The binder covers a mixed surface on NusG, the bacterial transcription termination/antitermination protein. Aromatic and aliphatic side chains from strands and loops make up much of the site, alongside charged residues, some of them on a helix.

Target sequence: MARKWYAVRTYSGHENRVKKFIENEIAEGKLKDKIFNVLVPTEKVTVVKEGRKRSRVKAFFPGYILIEAEMDDEVKNFIRSVPSVVSFVGPKGNPVPLREDEVERFVGKGEEVGEVERVDVPFRVGDSVKVIDGPFADFSGIVQEVNSGKMKLKVMINIFGRKTPVELDFAQVEIEK

The starting design is a minibinder of 78 residues: QPPPIPLEGITYEDLEEFNRRAAEDLLREAREARSPVSEEEIRRRTAEFIASRGGEVSASLFELFALYLRDYVAARNQ

Predicted complex (target, then binder):
């Protein structure tokens, strides 16, 4: 049968959480013959600064994941029930498949996923940061929590006078000052 | 039929720059017109971006790009 790729909208910063939830359910036997892969699309970005090469892995579509599945009502209902899933990408939230050539870059054809260079964690609770990627780009906030093991921050962002906590990857922010 | 545009032909930086500028323009234009940002305008800007890359995409990928731009607009909405 036709395995196809579908895009799923999640809360921004929850992509890996959703991925792991689905993978754990499949490992417990749920829909293991219908859901074949869950992928957080990423891109390795290399920056040369002062003659040094640094590599970072960034979410290409923050707030979105891809799943490879044989789509039916059972799969749809399961995915919609996953915590932090908002909807399928498609008309009225109904899944429409991507073409194979559209996702080839992320499915591991070609070059292997590059190594993530380890860098000392530069963030501390109370630091002022600026969001540089994703829908919250250009907003500033204060770091509330640092999860070094998962390389995530909780940042209190000021959006037009409203303070909103947002979970972000280290790669999505930079220190102000 | 035009050839498909693989995601490989759209860099992360190109997409982020497009979304940032398009969201700012859409919000400015909506304020000047005293109307909310319309889905039609979001989809038109998305189609223009895709066309500037020399091809077309599936309906599903188009929807993903349009939803992503809408996320930028929503995050910046006053």
């Amino acid at each position: 049968m036709a395995r196809k790729w579908y895009a799923v909208r999640t809360y921004s910063g929850h992509e890996n959480r959703v991925k792991k939830f689905i993978e754990n359910e499949i490992a417990e036997g749920k829909l293991k013959d219908k859901i074949f892969n869950v992928l957080v699309p990423t891109e390795k970005v290399t920056v040369v600064k002062e003659g040094r090469k640094r590599s970072r892995v960034k979410a290409f579509f923050p707030g979105y994941i891809l799943i490879e599945a044989e789509m039916d009502d059972e799969v749809k209902n399961f995915i919609r029930s996953v915590p932090s899933v908002v909807s399928f990408v498609g008309p009225k939230g109904n899944p429409v498949p991507l073409r194979e050539d559209e996702v080839e870059r992320f499915v591991g054809k070609g070059e292997e996923v590059g190594e993530v260079e380890r860098v000392d964690v530069p963030f501390r609770v109370g630091d002022s940061v600026k969001v540089i990627d994703g829908p919250f780009a250009d907003f500033s906030g204060i770091v509330q929590e640092v999860n070094s093991g998962k390389m995530k921050l909780k940042v209190m962002i000021n959006i037009f006078g409203r303070k909103t906590p947002v979970e972000l990857d280290f790669a999505q922010v930079e220190i102000e000052k | 039929q035009p050839p498909p545009i693989p995601l490989e032909g759209i860099t992360y930086e190109d997409l982020e720059e497009f979304n940032r500028r398009a969201a700012e323009d859409l919000l400015r234009e909506a304020r000047e017109a005293r109307s909310p940002v319309s889905e039609e305008e979001i989809r038109r800007r998305t189609a223009e971006f895709i066309a500037s890359r020399g091809g077309e995409v599936s309906a599903s990928l188009f929807e993903l790009f349009a939803l992503y731009l809408r996320d930028y607009v929503a995050a910046r909405n006053q």

The structures and binding effects described here are plausible, but all are computed predictions and none has been measured. Each round compares a variant with the current lead, which at the outset is the starting design.

Round 1. In the R20->V variant, the bond with the target is predicted to be far weaker than in the current lead. R20, on the binder's first helix, forms a salt bridge with target D138. Valine has neither the charge nor the reach for that pairing, and the variant finds no reliable placement on the target. The lost bridge is a possible cause, but there are no new contacts to check it against. R20 stays.

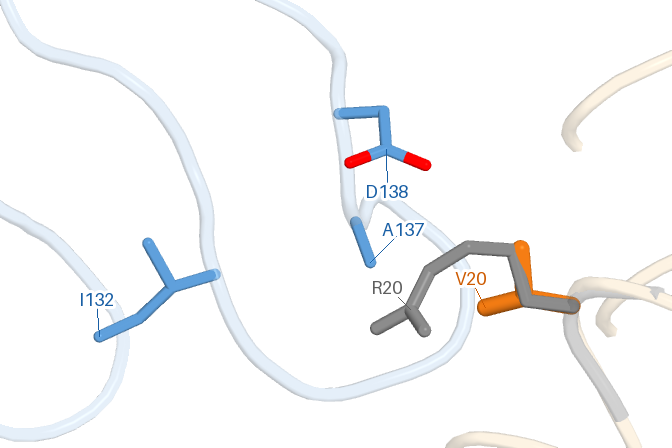
R20->V near target I132, A137 and D138, with the old side chain in gray, the new one in orange and target residues in blue. The close-ups each come from a single predicted structure, whose polar contacts are dashed; the text counts only contacts that most of the models share.

Round 2. Here is the call for S60->G: predicted binding is sharply up. On the binder's third helix, S60 hydrogen bonds to the backbone of target V96 and rests against V96 and L98. Glycine trades these contacts for a hydrogen bond between its own backbone and that of target P97. Binder S58 moves from target R99 to L98, and binder P4 also leaves R99. Removing the side chain probably lets the backbones draw closer. The variant becomes the current lead.

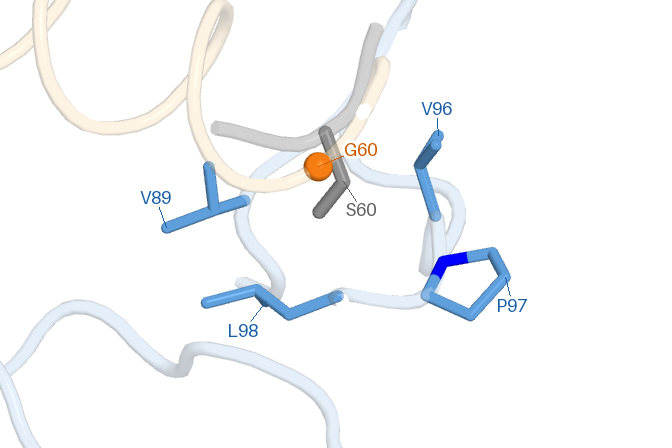
S60->G beside target V89, V96, P97 and L98.

Round 3. As a result of L64->M, computed affinity decreases steeply. Binder L64, on the third helix, sits among target A7, F61, Y64 and V89. Methionine touches the same residues, but the binder shifts: its L61, L67 and Y68 pick up contacts, while its Y12, L15 and L67 lose target K58, F60 and V89, respectively. The longer, unbranched chain may fit this hydrophobic pocket less snugly. Leucine is kept.

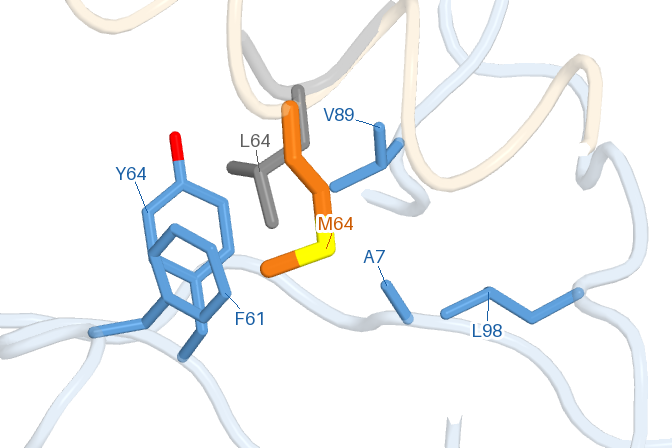
L64->M among target A7, F61, Y64, V89 and L98.

Round 4. In the L67->S variant, the modelled bond with the target is stronger than in the current lead. L67, a turn further along the third helix, lies against target Y64 and V89. Serine still touches that tyrosine and now hydrogen bonds to it through both side chain and backbone. Tyrosine offers a hydroxyl as well as a ring, and a polar partner seems to outweigh the packing that binder positions 64 and 67 lose with target V89. The current lead is now S60->G/L67->S.

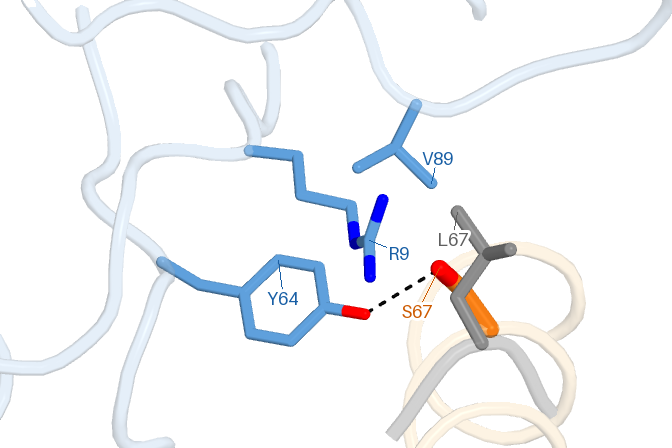
L67->S with target R9, Y64 and V89.

Round 5. The call for F65->D is that predicted binding is far down. Binder F65, on the third helix, lies against target F61, and with aspartate no dependable complex emerges. The likely cost is the loss of an aromatic contact, together with a charge placed beside a nonpolar ring that cannot compensate for it. F65 stays.

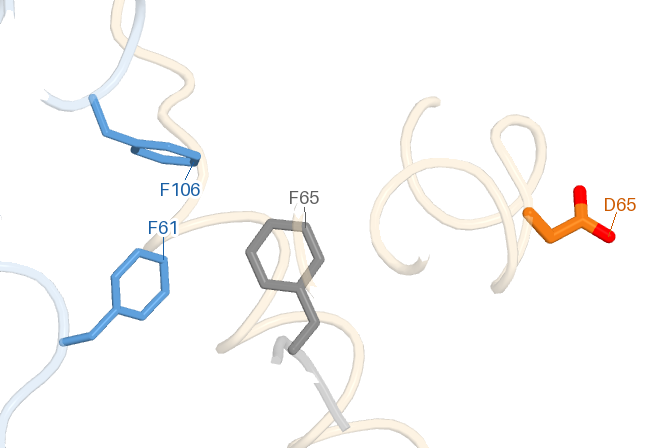
F65->D near target F61 and F106.

Round 6. As a result of G60->M, expected affinity decreases greatly. Methionine reaches target A7, L98 and F106, but the backbone hydrogen bond to target P97 disappears. The binder moves, separating its S58 from target L98 and its L61 from target E102. Added hydrophobic contact apparently cannot replace the close approach that glycine allows, and G60 is retained.

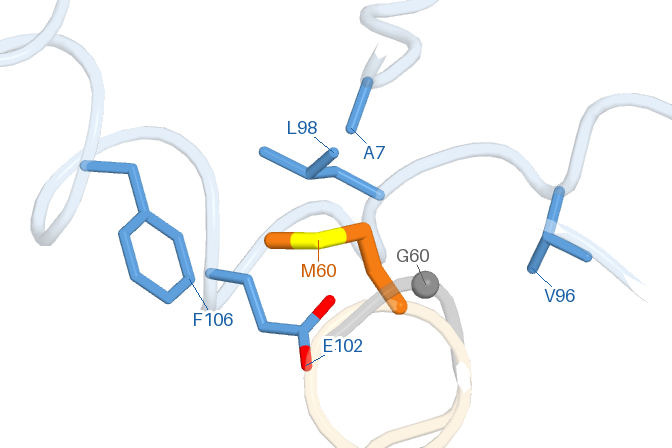
G60->M with target A7, V96, L98, E102 and F106.

Round 7. The Y12->S variant is predicted to hold the target more strongly than the current lead does. Y12, on the binder's first helix, leans on target E43, K58 and F60. Serine keeps the F60 contact and hydrogen bonds to E43 and K58, while binder E16 gains a salt bridge with K58 and binder Y68 a backbone hydrogen bond to target Y64. A small hydroxyl side chain seems to suit these charged neighbours better than a bulky ring. The current lead becomes Y12->S/S60->G/L67->S.

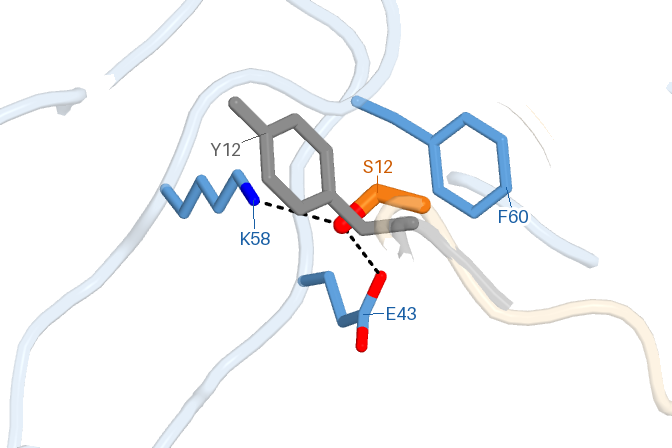
Y12->S beside target E43, K58 and F60.

Round 8. Here is the call for Q78->F: computed binding is flat. Q78, at the binder's C-terminus, only grazes target F160, and phenylalanine makes no lasting contact. Binder D71 loses its packing against target Y64 at little apparent cost. The chain end may be too mobile to hold a ring in place. The change is not carried forward.

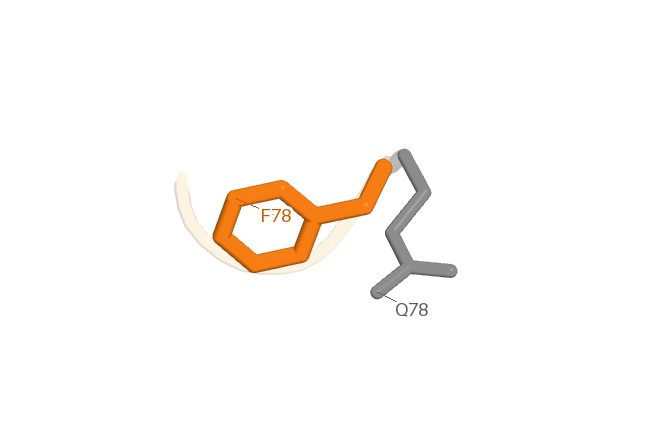
Q78->F, with no target residue near enough to draw.

Round 9. As a result of L61->K, predicted affinity falls sharply. L61, on the binder's third helix, nestles against target L98 and E102. Lysine could in principle pair with the glutamate, yet it settles on nothing, and the binder shifts and loses the backbone hydrogen bond from its Y68 to target Y64. The position appears to need nonpolar packing despite the acid next door. L61 stays.

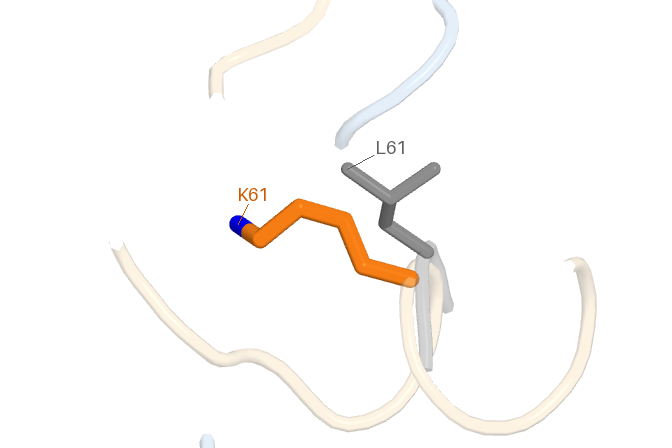
L61->K, with no target residue within drawing range.

Round 10. In the A75->L variant, the modelled bond is about as strong as in the current lead. A75, late in the binder's third helix, touches target F136. Leucine keeps no stable contact, and binder D71 again stops packing against target Y64. This suggests a peripheral position where extra bulk buys nothing. Alanine remains.

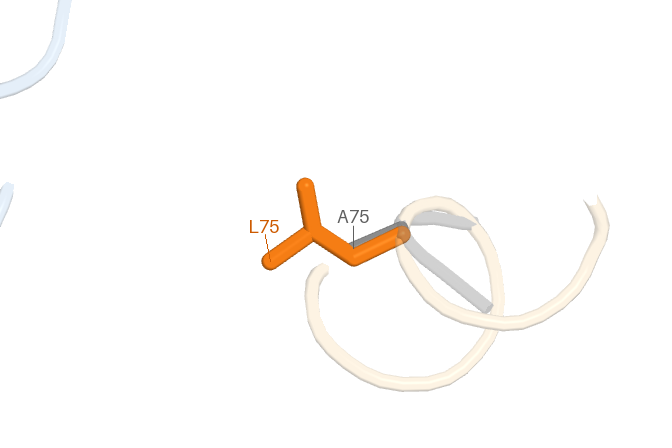
A75->L, with no target residue close enough to show.

Round 11. For S67->I, the call is that predicted binding is far down. Isoleucine still touches target Y64, but the hydrogen bonds are gone. The binder repositions, and although its L64 and Y68 find some new contacts, L64 leaves target A7 and the bridge from binder E16 to target K58 breaks. With leucine also ranking below serine, the position seems to favor a small polar group. S67 is kept.

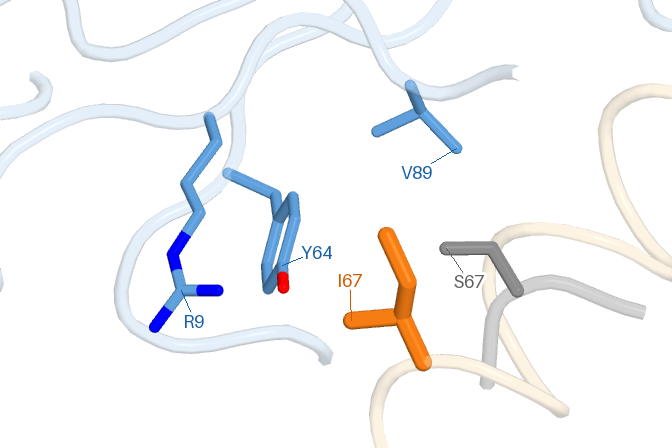
S67->I with target R9, Y64 and V89.

Round 12. As a result of D71->P, computed affinity decreases. D71, on the binder's third helix, forms a salt bridge with target R9, hydrogen bonds to target Y64 and touches target P135. Proline merely brushes target V125 and G126 in a shifted complex that also lacks the bridge from binder E16 to target K58. Both the lost polar contacts and proline's tendency to distort a helix could contribute. D71 stays.

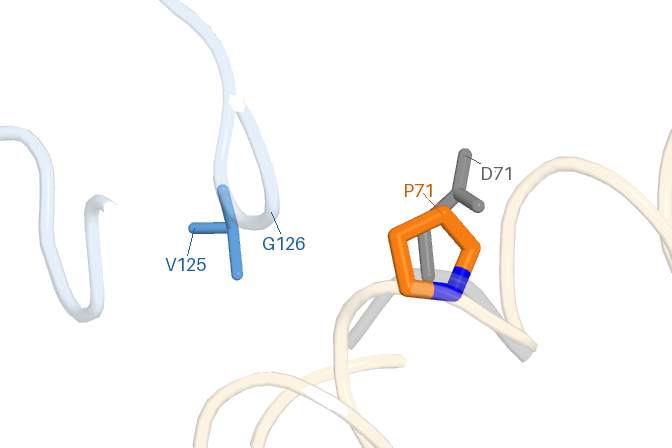
D71->P near target V125 and G126.

Round 13. In the L64->V variant, the predicted bond is much weaker than in the current lead. The leucine contacts target A7, F61 and Y64, whereas valine keeps F61, picks up V89 and loses the others. The binder shifts, and its S67 and Y68 lose their backbone hydrogen bonds to target Y64. Valine is probably too short for the pocket, and it is also less comfortable in a helix. The change is dropped.

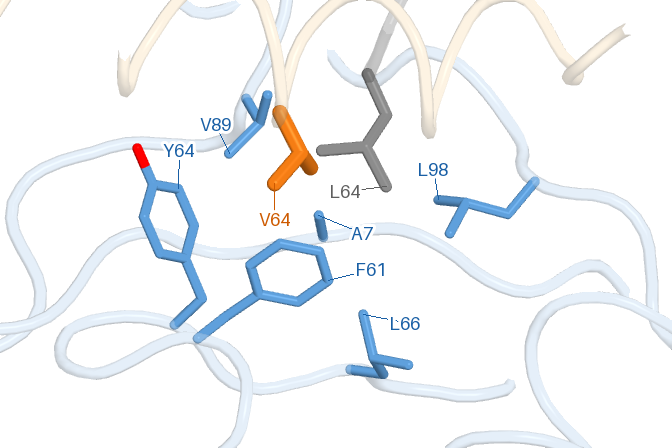
L64->V among target A7, F61, Y64, L66, V89 and L98.

Round 14. Here is the call for G60->V: expected binding is steeply down. Valine presses against target V89, V96 and L98, but the backbone bond to P97 is lost. As the binder moves, its E63 leaves target G90 and P91 and its L64 leaves target A7. Serine, methionine and valine all rank far below glycine, which suggests that a side chain here gets in the way. G60 stays.

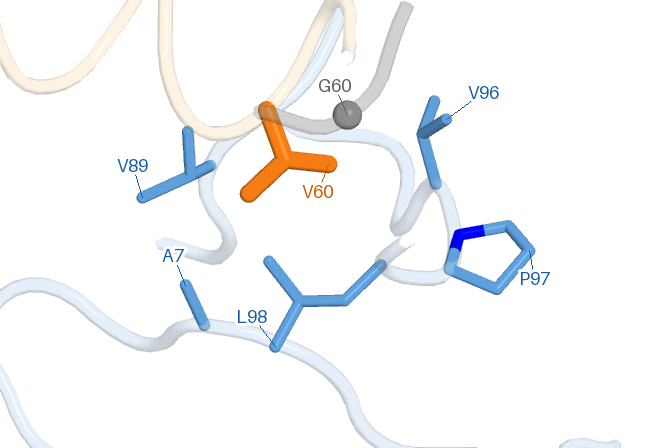
G60->V with target A7, V89, V96, P97 and L98.

Round 15. With E8->P, predicted affinity holds. E8, in the loop before the binder's first helix, rests against target R105, while proline has no persistent partner. The glutamate makes no salt bridge there, which may be why it is so little missed. The current lead is unchanged.

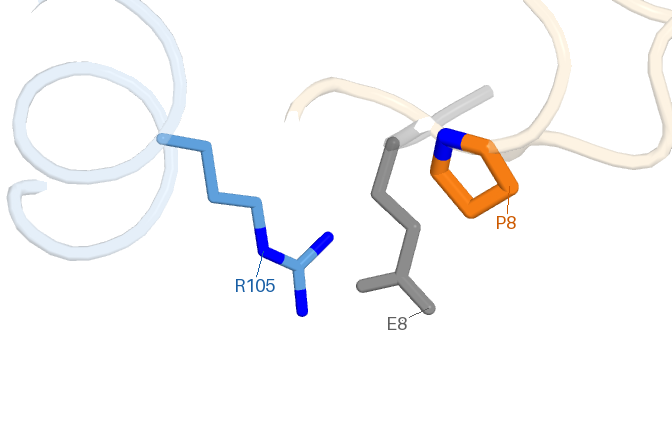
E8->P beside target R105.

Round 16. In the Q78->K variant, the computed bond is about as strong as in the current lead. Lysine lies against target F160 more fully than glutamine does, and other contacts are unaffected. As with phenylalanine, the identity of the terminal residue seems to matter little. Q78 remains.

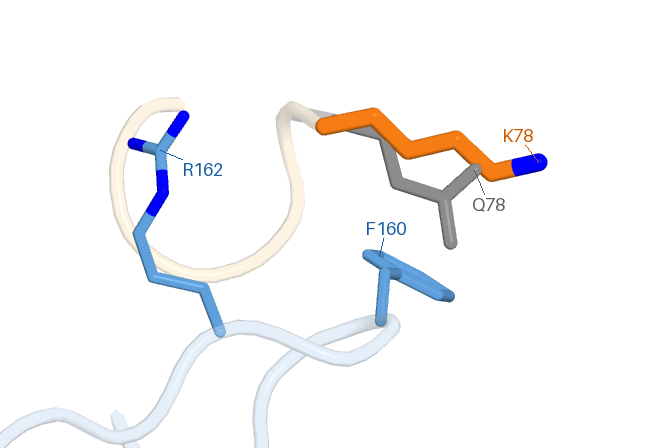
Q78->K near target F160 and R162.

Round 17. The call for L64->Y is that predicted binding is far down. The new tyrosine keeps target A7, F61 and Y64 and also reaches L66. Elsewhere, binder S12 and Y68 lose backbone hydrogen bonds to target E43 and Y64, respectively, and binder D71 loses its packing against target Y64. The ring may crowd the pocket or bury its hydroxyl, though the contacts alone do not clearly explain so large a drop. Leucine is retained.

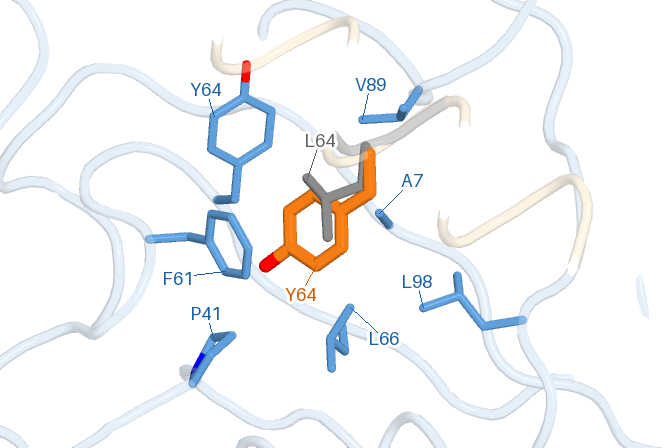
L64->Y among target A7, P41, F61, Y64, L66, V89 and L98.

The best design of the series is Y12->S/S60->G/L67->S, with a confidently modelled interface and predicted binding far stronger than that of the start.

Its sequence: QPPPIPLEGITSEDLEEFNRRAAEDLLREAREARSPVSEEEIRRRTAEFIASRGGEVSAGLFELFASYLRDYVAARNQ

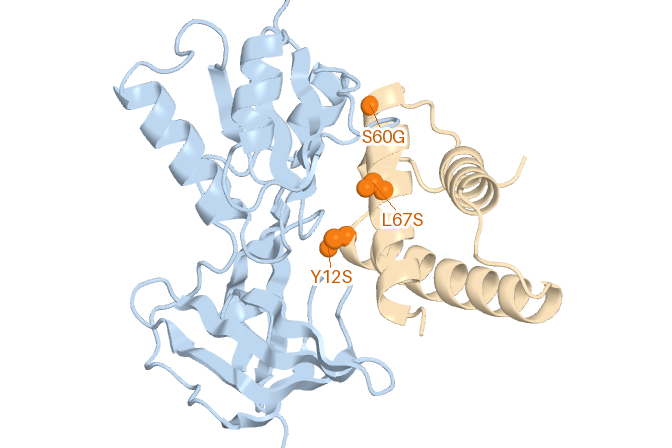
The whole final complex, with the target in pale blue, the binder in pale orange and side chains that differ from the start as orange spheres.

The predictions favor a binder whose third helix carries most of the interface. They favor glycine at binder position 60, where the backbone meets target P97, followed by well-fitted nonpolar side chains: leucine at 61 against target L98, leucine at 64 among target A7, F61 and Y64, and phenylalanine at 65 against target F61. Further along they prefer polar partners, with serine at 67 for target Y64 and aspartate at 71 for target R9 and Y64. Binder Y68 and Y72 lie against the target loop around P135, and binder S58 hydrogen bonds to target E102, though no round tests these positions.

On the first helix, the predictions favor serine at 12 beside target E43 and K58. They also favor arginine over valine at 20, although its starting salt bridge is absent from the final interface. The changes they disfavor are a side chain at 60, a longer, shorter or aromatic replacement for leucine at 64, lysine at 61, aspartate at 65, hydrophobic bulk at 67 and proline at 71. Binder positions 8, 75 and 78 tolerate the changes tried, with no predicted gain.